The target is a dioxygenase-family protein.

Target sequence: MFSHVFVGVSDFDRALAFYNPLMAALGQPARFCDRARPWAGWQSAPGPRPLFLIGKPYNGLPPAPGNGQMVAFLADSRAVVDLAFATALDHGGTSEGAPGLRPEYHEHYYGAYFRDPDGNKLCVACHAPPEGGGSP

Starting nanobody binder, numbered sequentially along the chain: ELQLVESGGGLVQAGGSLTVSCAASGDIDRIFMMGWSRQAPGKERELVAEIDTEGLTYYADTVKGRFTISRDNAKNTLYLQMNSLKPEDTAMYYCAAYEYDSIFEPTHWGQGTQVTVSG

Predicted complex (target, then binder):
Amino acid sequence: MFSHVFVGVSDFDRALAFYNPLMAALGQPARFCDRARPWAGWQSAPGPRPLFLIGKPYNGLPPAPGNGQMVAFLADSRAVVDLAFATALDHGGTSEGAPGLRPEYHEHYYGAYFRDPDGNKLCVACHAPPEGGGSP
Amino acid sequence: ELQLVESGGGLVQAGGSLTVSCAASGDIDRIFMMGWSRQAPGKERELVAEIDTEGLTYYADTVKGRFTISRDNAKNTLYLQMNSLKPEDTAMYYCAAYEYDSIFEPTHWGQGTQVTVSG
Repeated sequence: MFSHVFVGVSDFDRALAFYNPLMAALGQPARFCDRARPWAGWQSAPGPRPLFLIGKPYNGLPPAPGNGQMVAFLADSRAVVDLAFATALDHGGTSEGAPGLRPEYHEHYYGAYFRDPDGNKLCVACHAPPEGGGSP
Repeated sequence: ELQLVESGGGLVQAGGSLTVSCAASGDIDRIFMMGWSRQAPGKERELVAEIDTEGLTYYADTVKGRFTISRDNAKNTLYLQMNSLKPEDTAMYYCAAYEYDSIFEPTHWGQGTQVTVSG
């Protein structure tokens, strides 16, 4: 569906301090980082597309997060959702909803919501049933 | 005018090692990332590894842990060290460069160097 998603940031080094550990927690490989422009990108795994990109807005104005816009990342497990949320908050993010079930979407939806340091809304969601449902 | 010239390809036995090189010359100041792609007969070209001007590396899953990309900025030369080679690594290996404002495909390619893994 998507070739890439671009998210505008104001302080590139601050944004890297947030997105590097977040993308590592999600298992998304870094593709490039160019501090001269500046911009950076991560690749899907399995990939190579879509790419997730951050940088200063092309017109040179400060980023303006759109009301109602959100980028949602897939996670392979609920543990990855928990880790990604904790990582985001540890690196300058702000909570918009702790990890938890959202049964209004479907019975296995487990999601967390947060903003990056510029206020861009993000989500991490796992759609799979819980792993290891067997007895001891 | 940017030019990329690969070398170091050859025949190697499975389990062996080989290093391929790419010399960059000309308008090199416009490059922010370089990489290696490969194309086996009857297959599409696939990305193998990339390195940016900050030294950040990316590897395809099929080569992680076996291949190492590096660059020598003084010589403007890109390297790919290939260890634990397998027959499925047999391909033409192409050097590629990305100029500023291009992130989706390389803007320049070399002519390629053949790597053949037997056994």

All structures and binding effects described here are inferred by computation, not observed in experiments.

## Round 1: S102G

What happens when S102G removes a small polar side chain from the binder's CDR3 loop?

Result: The substitution is disfavored by the calculation. S102 has no consistent contact with the target, yet with glycine there the binder cannot be placed reliably. No lost contact explains this, though glycine may make the loop too flexible. The starting design remains the template, the best design so far and the base for the next round.

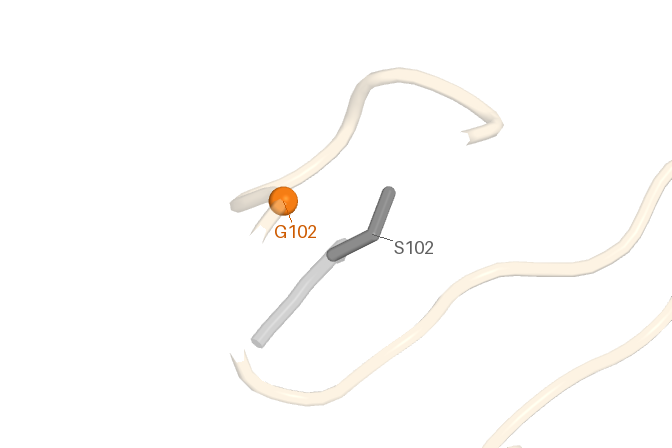
S102G in close-up, with no target residue near enough to draw; close-ups show the old side chain in gray, the new one in orange and target residues in blue. Throughout, dashed lines are the polar contacts of just the one model drawn; the discussion ignores those that don't recur across predictions.

## Round 2: Y100R, S102G and I103V

What if the same glycine arrives with two more CDR3 substitutions, Y100R and I103V?

Result: The predicted effect is positive, and all three enter the template. Binder Y100 only rested against target D34. R100 forms a salt bridge with that aspartate, touches target A36 and makes a backbone hydrogen bond to target R37, as does binder G102. V103 gives up the isoleucine's contacts with target F32, W39 and L53 but gains a backbone hydrogen bond to target R49.

Elsewhere, binder L56 and F104 both reach target R31, and F104 trades target H4 for target F32. A polar partner for D34 is a plausible source of the gain, but no single substitution can take the credit.

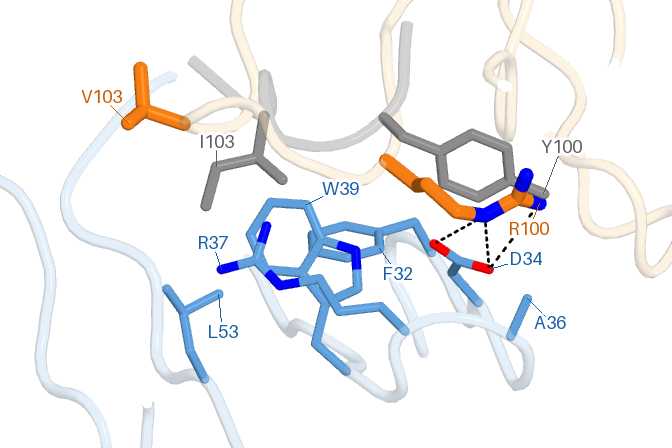
Y100R and I103V with target F32, D34, A36, R37, W39 and L53.

## Round 3: F32A, E54M and F104Y

How does the binder respond to one change in each loop: F32A in CDR1, E54M in CDR2 and F104Y in CDR3?

Result: The combination is strongly disfavored and is dropped. In the template, binder F32 and F104 both lie against target F32 and W39, while binder E54 leans on target R35. The variant has no dependable binding arrangement. Removing one ring, adding a hydroxyl to another and losing a charge could each contribute.

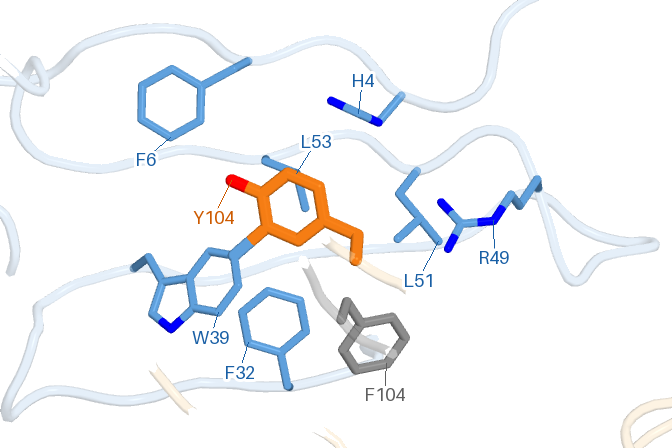
F104Y amid target residues including F32, W39, R49 and L51.

## Round 4: D52S

Can serine stand in for aspartate in the binder's CDR2, as D52S?

Result: The predicted effect is negative, so D52 stays. The aspartate hydrogen-bonds to the backbone of target C33, whereas serine finds no lasting partner. Serine can form hydrogen bonds too, but it is probably too short to make this one.

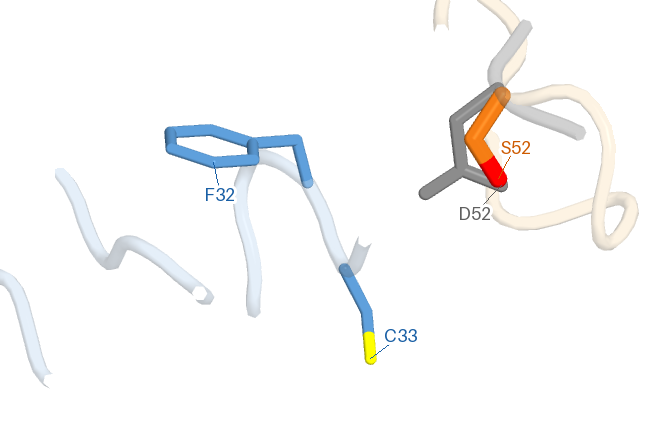
D52S beside target F32 and C33.

## Round 5: R100F

What does R100F do, with a nonpolar ring replacing a positive charge in CDR3?

Result: The calculation strongly disfavors it, and the template keeps R100. Arginine pairs with target D34, and with phenylalanine the modelled complex becomes uncertain. A likely reason is that the ring offers the carboxylate neither a charge nor a hydrogen bond donor.

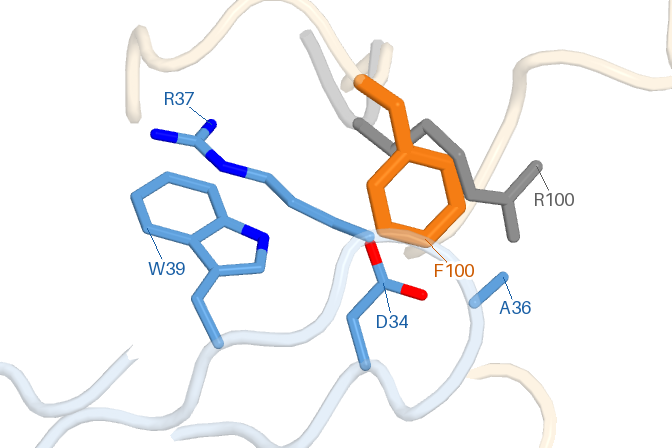
R100F, overlaid on the template's pose, with target D34, A36, R37 and W39.

## Round 6: D52E, L56V and G102A

Suppose D52E lengthens one CDR2 side chain, L56V shortens another, and G102A adds a methyl group in CDR3. What follows?

Result: The predicted effect is large and negative, and none is kept. Binder D52 and G102 had hydrogen-bonded to target C33 and R37 respectively, and binder L56 had covered target A30, R31 and F32. Each change is chemically modest, but together they leave no trustworthy pose, and their effects cannot be separated.

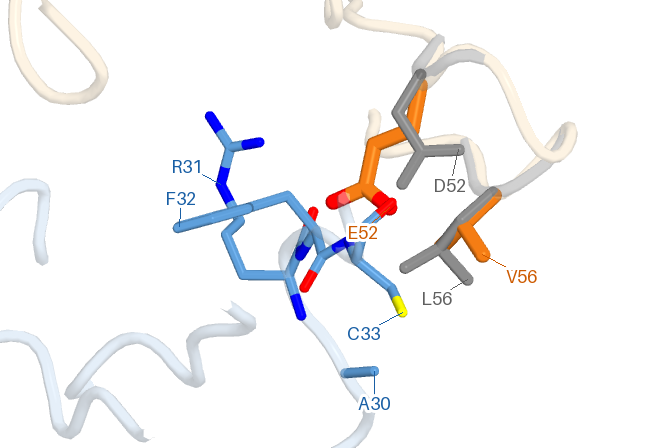
L56V and D52E, overlaid on the template's pose, with target A30, R31, F32 and C33.

## Round 7: E54N

What comes of E54N, which puts a shorter, neutral amide in CDR2?

Result: The predicted effect is about neutral, and the template is unchanged. Binder E54 rests on target R35, while N54 hydrogen-bonds to the backbone of target C33. Binder D52 and Y58 pick up packing contacts, but binder M33 leaves target F32, and hydrogen bonds to target Q43 and R49 disappear. The gains and losses appear to cancel.

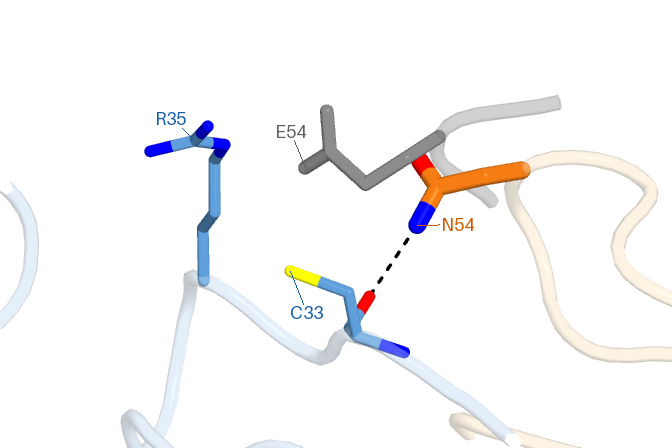
E54N with target C33 and R35.

## Round 8: G102Y

How does CDR3 take G102Y, a jump from the smallest residue to one of the largest?

Result: Tyrosine is heavily disfavored by the calculation, so glycine remains. Binder G102 meets target R37 through a backbone hydrogen bond, and the variant cannot be positioned with confidence. In this version of the loop, a bulky residue may obstruct the backbone shape that the bond needs.

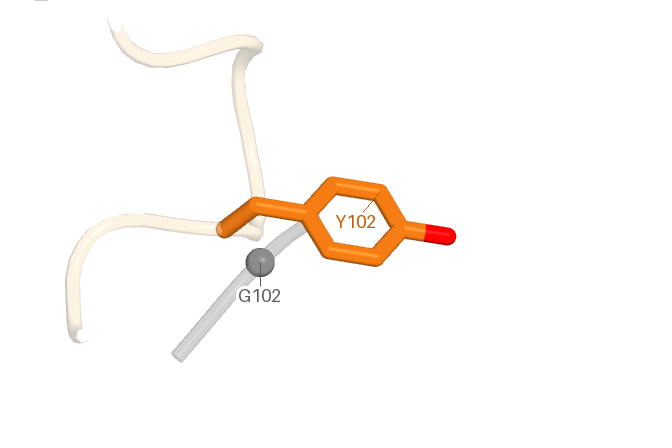
G102Y, with no target residue close enough to be shown.

## Round 9: E54D

What if the acid in CDR2 keeps its charge but loses a methylene group, through E54D?

Result: This substitution is disfavored and set aside. Binder D54 forms a salt bridge with target R35 in place of the glutamate's packing. That sounds attractive, and the contacts do not explain the decline. Nor does length alone, since the similarly short asparagine is tolerated.

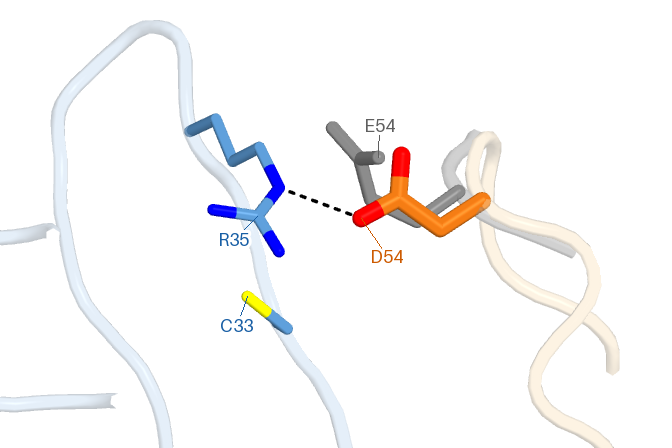
E54D next to target C33 and R35.

## Round 10: R100H

How does histidine compare with arginine in CDR3, in R100H?

Result: Histidine is favored by the calculation and joins the template. A hydrogen bond to target D34 replaces the salt bridge, while the packing against target D34 and A36 and the backbone bond to target R37 persist. The gain comes even though binder M33 loses touch with target F32 and binder V103 loses its bond to target R49. A compact hydrogen bond donor seems to suit this spot, with no need for a salt bridge.

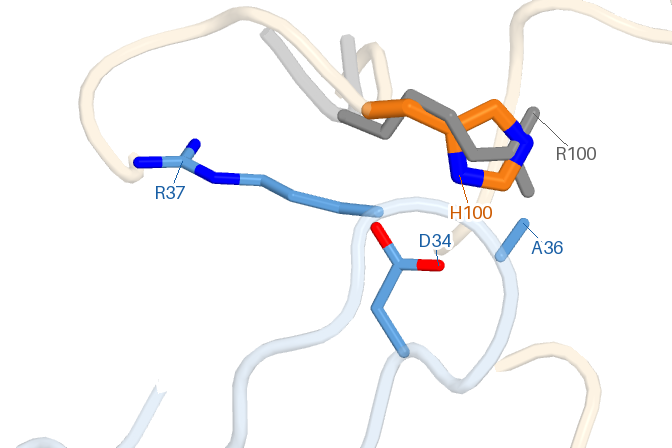
R100H with target D34, A36 and R37.

## Round 11: D52N, Y58F and G102R

What is the joint effect of D52N and Y58F in CDR2 with G102R in CDR3?

Result: The predicted effect is strongly negative, and the template stands. Beforehand, binder D52 bonds to target C33, binder Y58 lies on target R31 and binder G102 bonds to target R37. Afterward, the pose is too uncertain to read. Arginine near target R37 might cause repulsion, but the two other changes could matter as much.

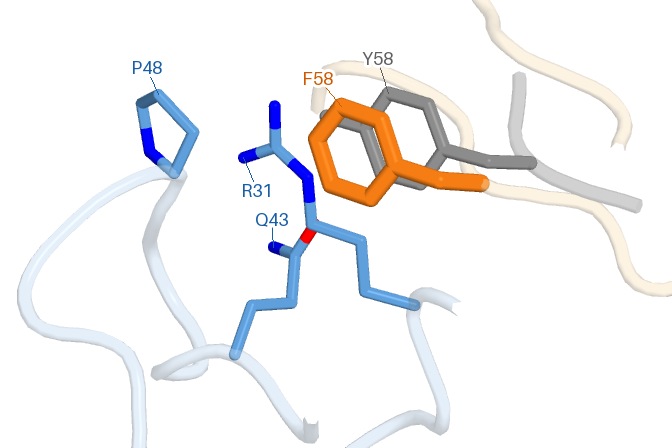
Y58F with target R31, Q43 and P48.

## Round 12: Y58E

Where does Y58E lead, exchanging an aromatic ring in CDR2 for an acid?

Result: The calculation disfavors the exchange, and Y58 is retained. Like tyrosine, binder E58 lies against target R31, but the opposite charges yield no salt bridge. New contacts from binder M33 and D52 to target F32 do not make up the difference. The broad ring may simply be the better packing surface.

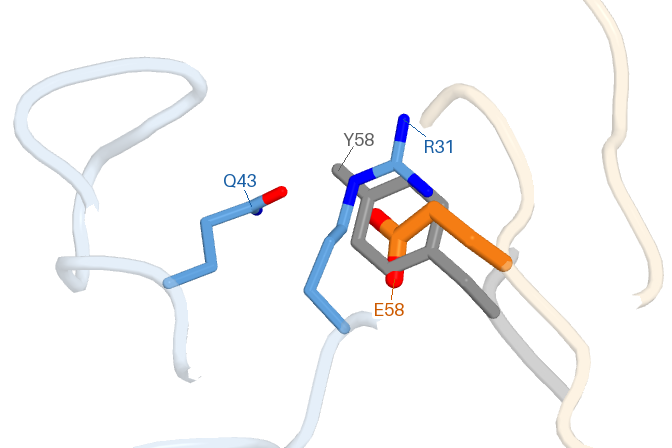
Y58E beside target R31 and Q43.

## Round 13: L56I

Does it matter where a CDR2 side chain branches, as in L56I?

Result: It does, with a positive predicted effect, and I56 is carried forward. Both isomers touch target A30, R31 and F32. Nearby, binder D52 gains contact with target F32, while binder E54 stops packing against target R35. Isoleucine branches closer to the backbone and may fit this surface more snugly, though its unchanged partners leave the reason open.

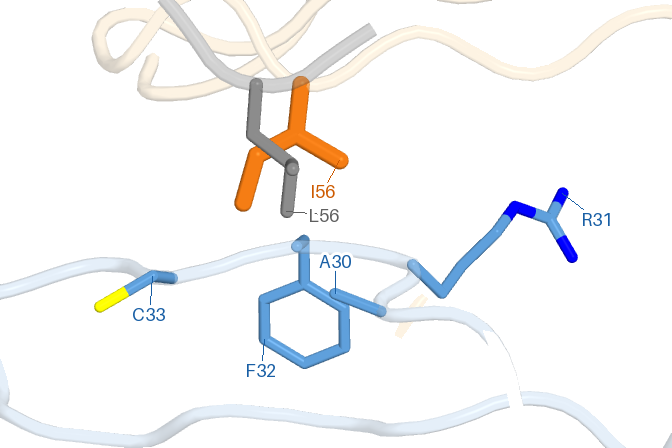
L56I against target A30, R31, F32 and C33.

## Round 14: F32Y

What does an added hydroxyl do in the binder's CDR1, through F32Y?

Result: It is neither favored nor disfavored to any clear degree, so the template keeps phenylalanine. Either ring sits against target F32, D34 and W39. The ring appears to do the work, and the hydroxyl adds no new bond.

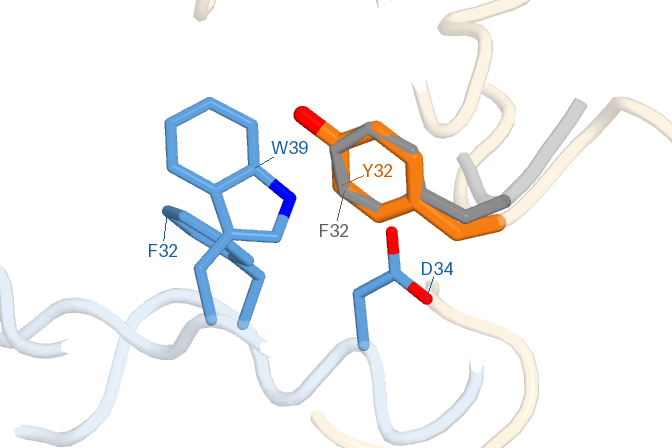
Binder F32Y with target F32, D34 and W39.

## Round 15: H100N, G102Q and F104V

How does CDR3 fare with H100N, G102Q and F104V together?

Result: The trio is strongly disfavored by the calculation and goes no further. Binder N100 loses the histidine's hold on target D34 and only grazes target R37 and W39. Binder Q102 touches target Y58 but lacks the glycine's backbone bond to R37. Binder V104 keeps target F32, W39 and L51 and gains a backbone bond to target R49, but no longer reaches target R31. The lost bonds to D34 and R37 are a plausible cause, though no substitution is tested alone.

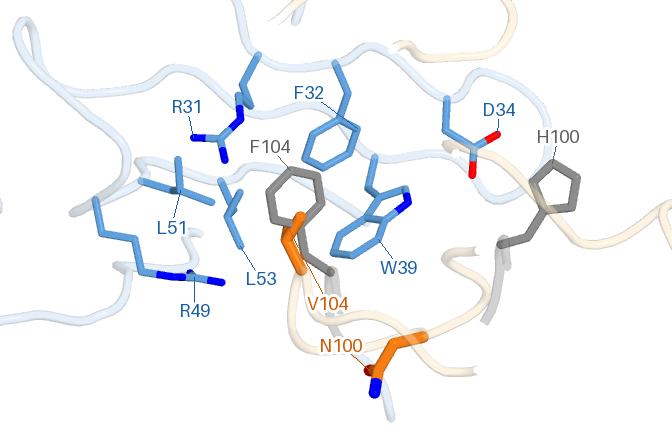
F104V and H100N among target residues including R31, F32, D34, W39 and L51.

## Round 16: E50D

What happens when E50D shortens the acid at the start of CDR2?

Result: The prediction is essentially unchanged, and E50 stays in the template. Both acids form a salt bridge with target R31. Binder D50 also packs against that arginine, and binder E54 settles back onto target R35. The charge pair seems to tolerate either length.

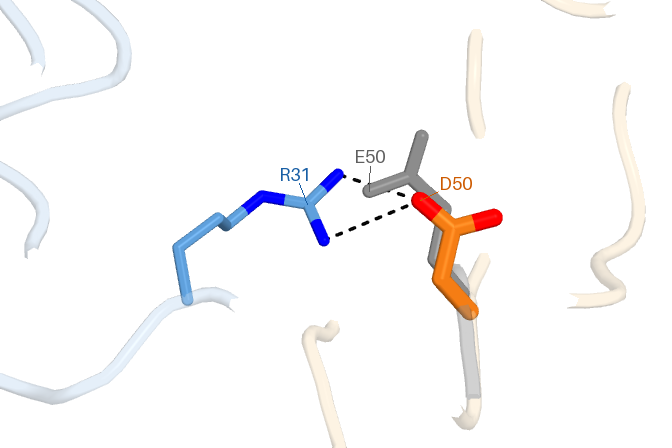
E50D with target R31.

## Round 17: I56F

What about a larger hydrophobic residue in CDR2, with I56F?

Result: The predicted effect is sharply negative, leaving I56 in place. Phenylalanine still meets target A30 and F32 but loses target R31, which isoleucine touches, as leucine did just before it. A rigid, flat ring probably fits this surface less well than a branched aliphatic chain.

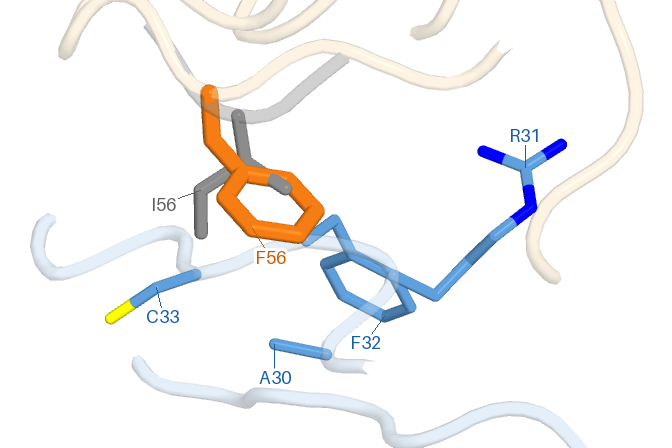
I56F near target A30, R31, F32 and C33.

## Round 18: H100Y

What does H100Y do by restoring the starting residue at this CDR3 position?

Result: The reversal is strongly disfavored, and H100 is kept. Histidine hydrogen-bonds to target D34 and, through the backbone, to target R37, whereas tyrosine gives no reliable complex. Its hydroxyl may lie too far out to serve D34. Context seems to matter too: binder Y100 has a defined pose alongside the original S102, but not alongside G102, either here or in round 1.

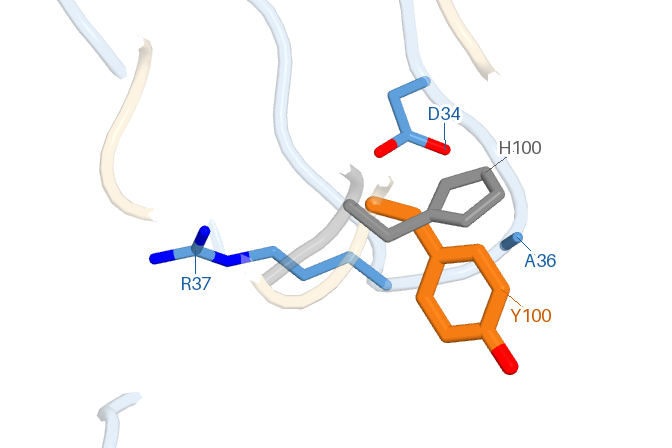
H100Y with target D34, A36 and R37.

## The final design

The best design overall is the template from round 13, which differs from the start by L56I, Y100H, S102G and I103V. It is strongly favored over the starting design by the calculation, and its interface is predicted with moderate confidence.

Final sequence: ELQLVESGGGLVQAGGSLTVSCAASGDIDRIFMMGWSRQAPGKERELVAEIDTEGITYYADTVKGRFTISRDNAKNTLYLQMNSLKPEDTAMYYCAAYEHDGVFEPTHWGQGTQVTVSG

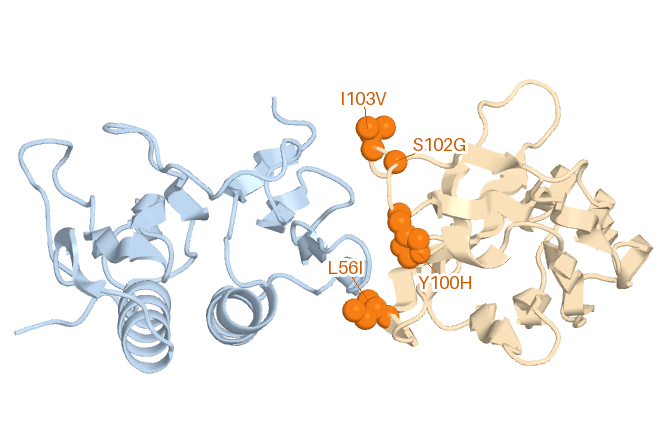
The whole final complex, with the target in pale blue, the binder in pale orange and the side chains that differ from the start as orange spheres.

What, then, does this target want from a binder? The predictions favor a hydrophobic center surrounded by well-placed polar partners. Aromatic rings at binder positions 32 and 104 cover target F32 and W39. Phenylalanine and tyrosine serve about equally at 32, while F104 is changed only in combinations, so the case for it is less direct. Binder position 56 does best with a branched aliphatic side chain, isoleucine ahead of leucine, and position 58 prefers tyrosine to glutamate against target R31.

Among the polar contacts, the predictions favor a donor at binder position 100 that can engage target D34, histidine ahead of arginine. Glycine at 102 supplies a backbone bond to target R37 in that setting, although it is disfavored on its own. Aspartate at binder position 52 holds the backbone of target C33, and either acid at 50 pairs with target R31. Binder E54 and E105 add salt bridges to target R35 and R49, though asparagine is tolerated at 54 and position 105 is untested.

The changes to avoid in the binder, according to the predictions, are phenylalanine or tyrosine at 100, bulk at 102, phenylalanine at 56, serine at 52, and aspartate at 54 or glutamate at 58, however inviting the target's nearby arginines make those acids look.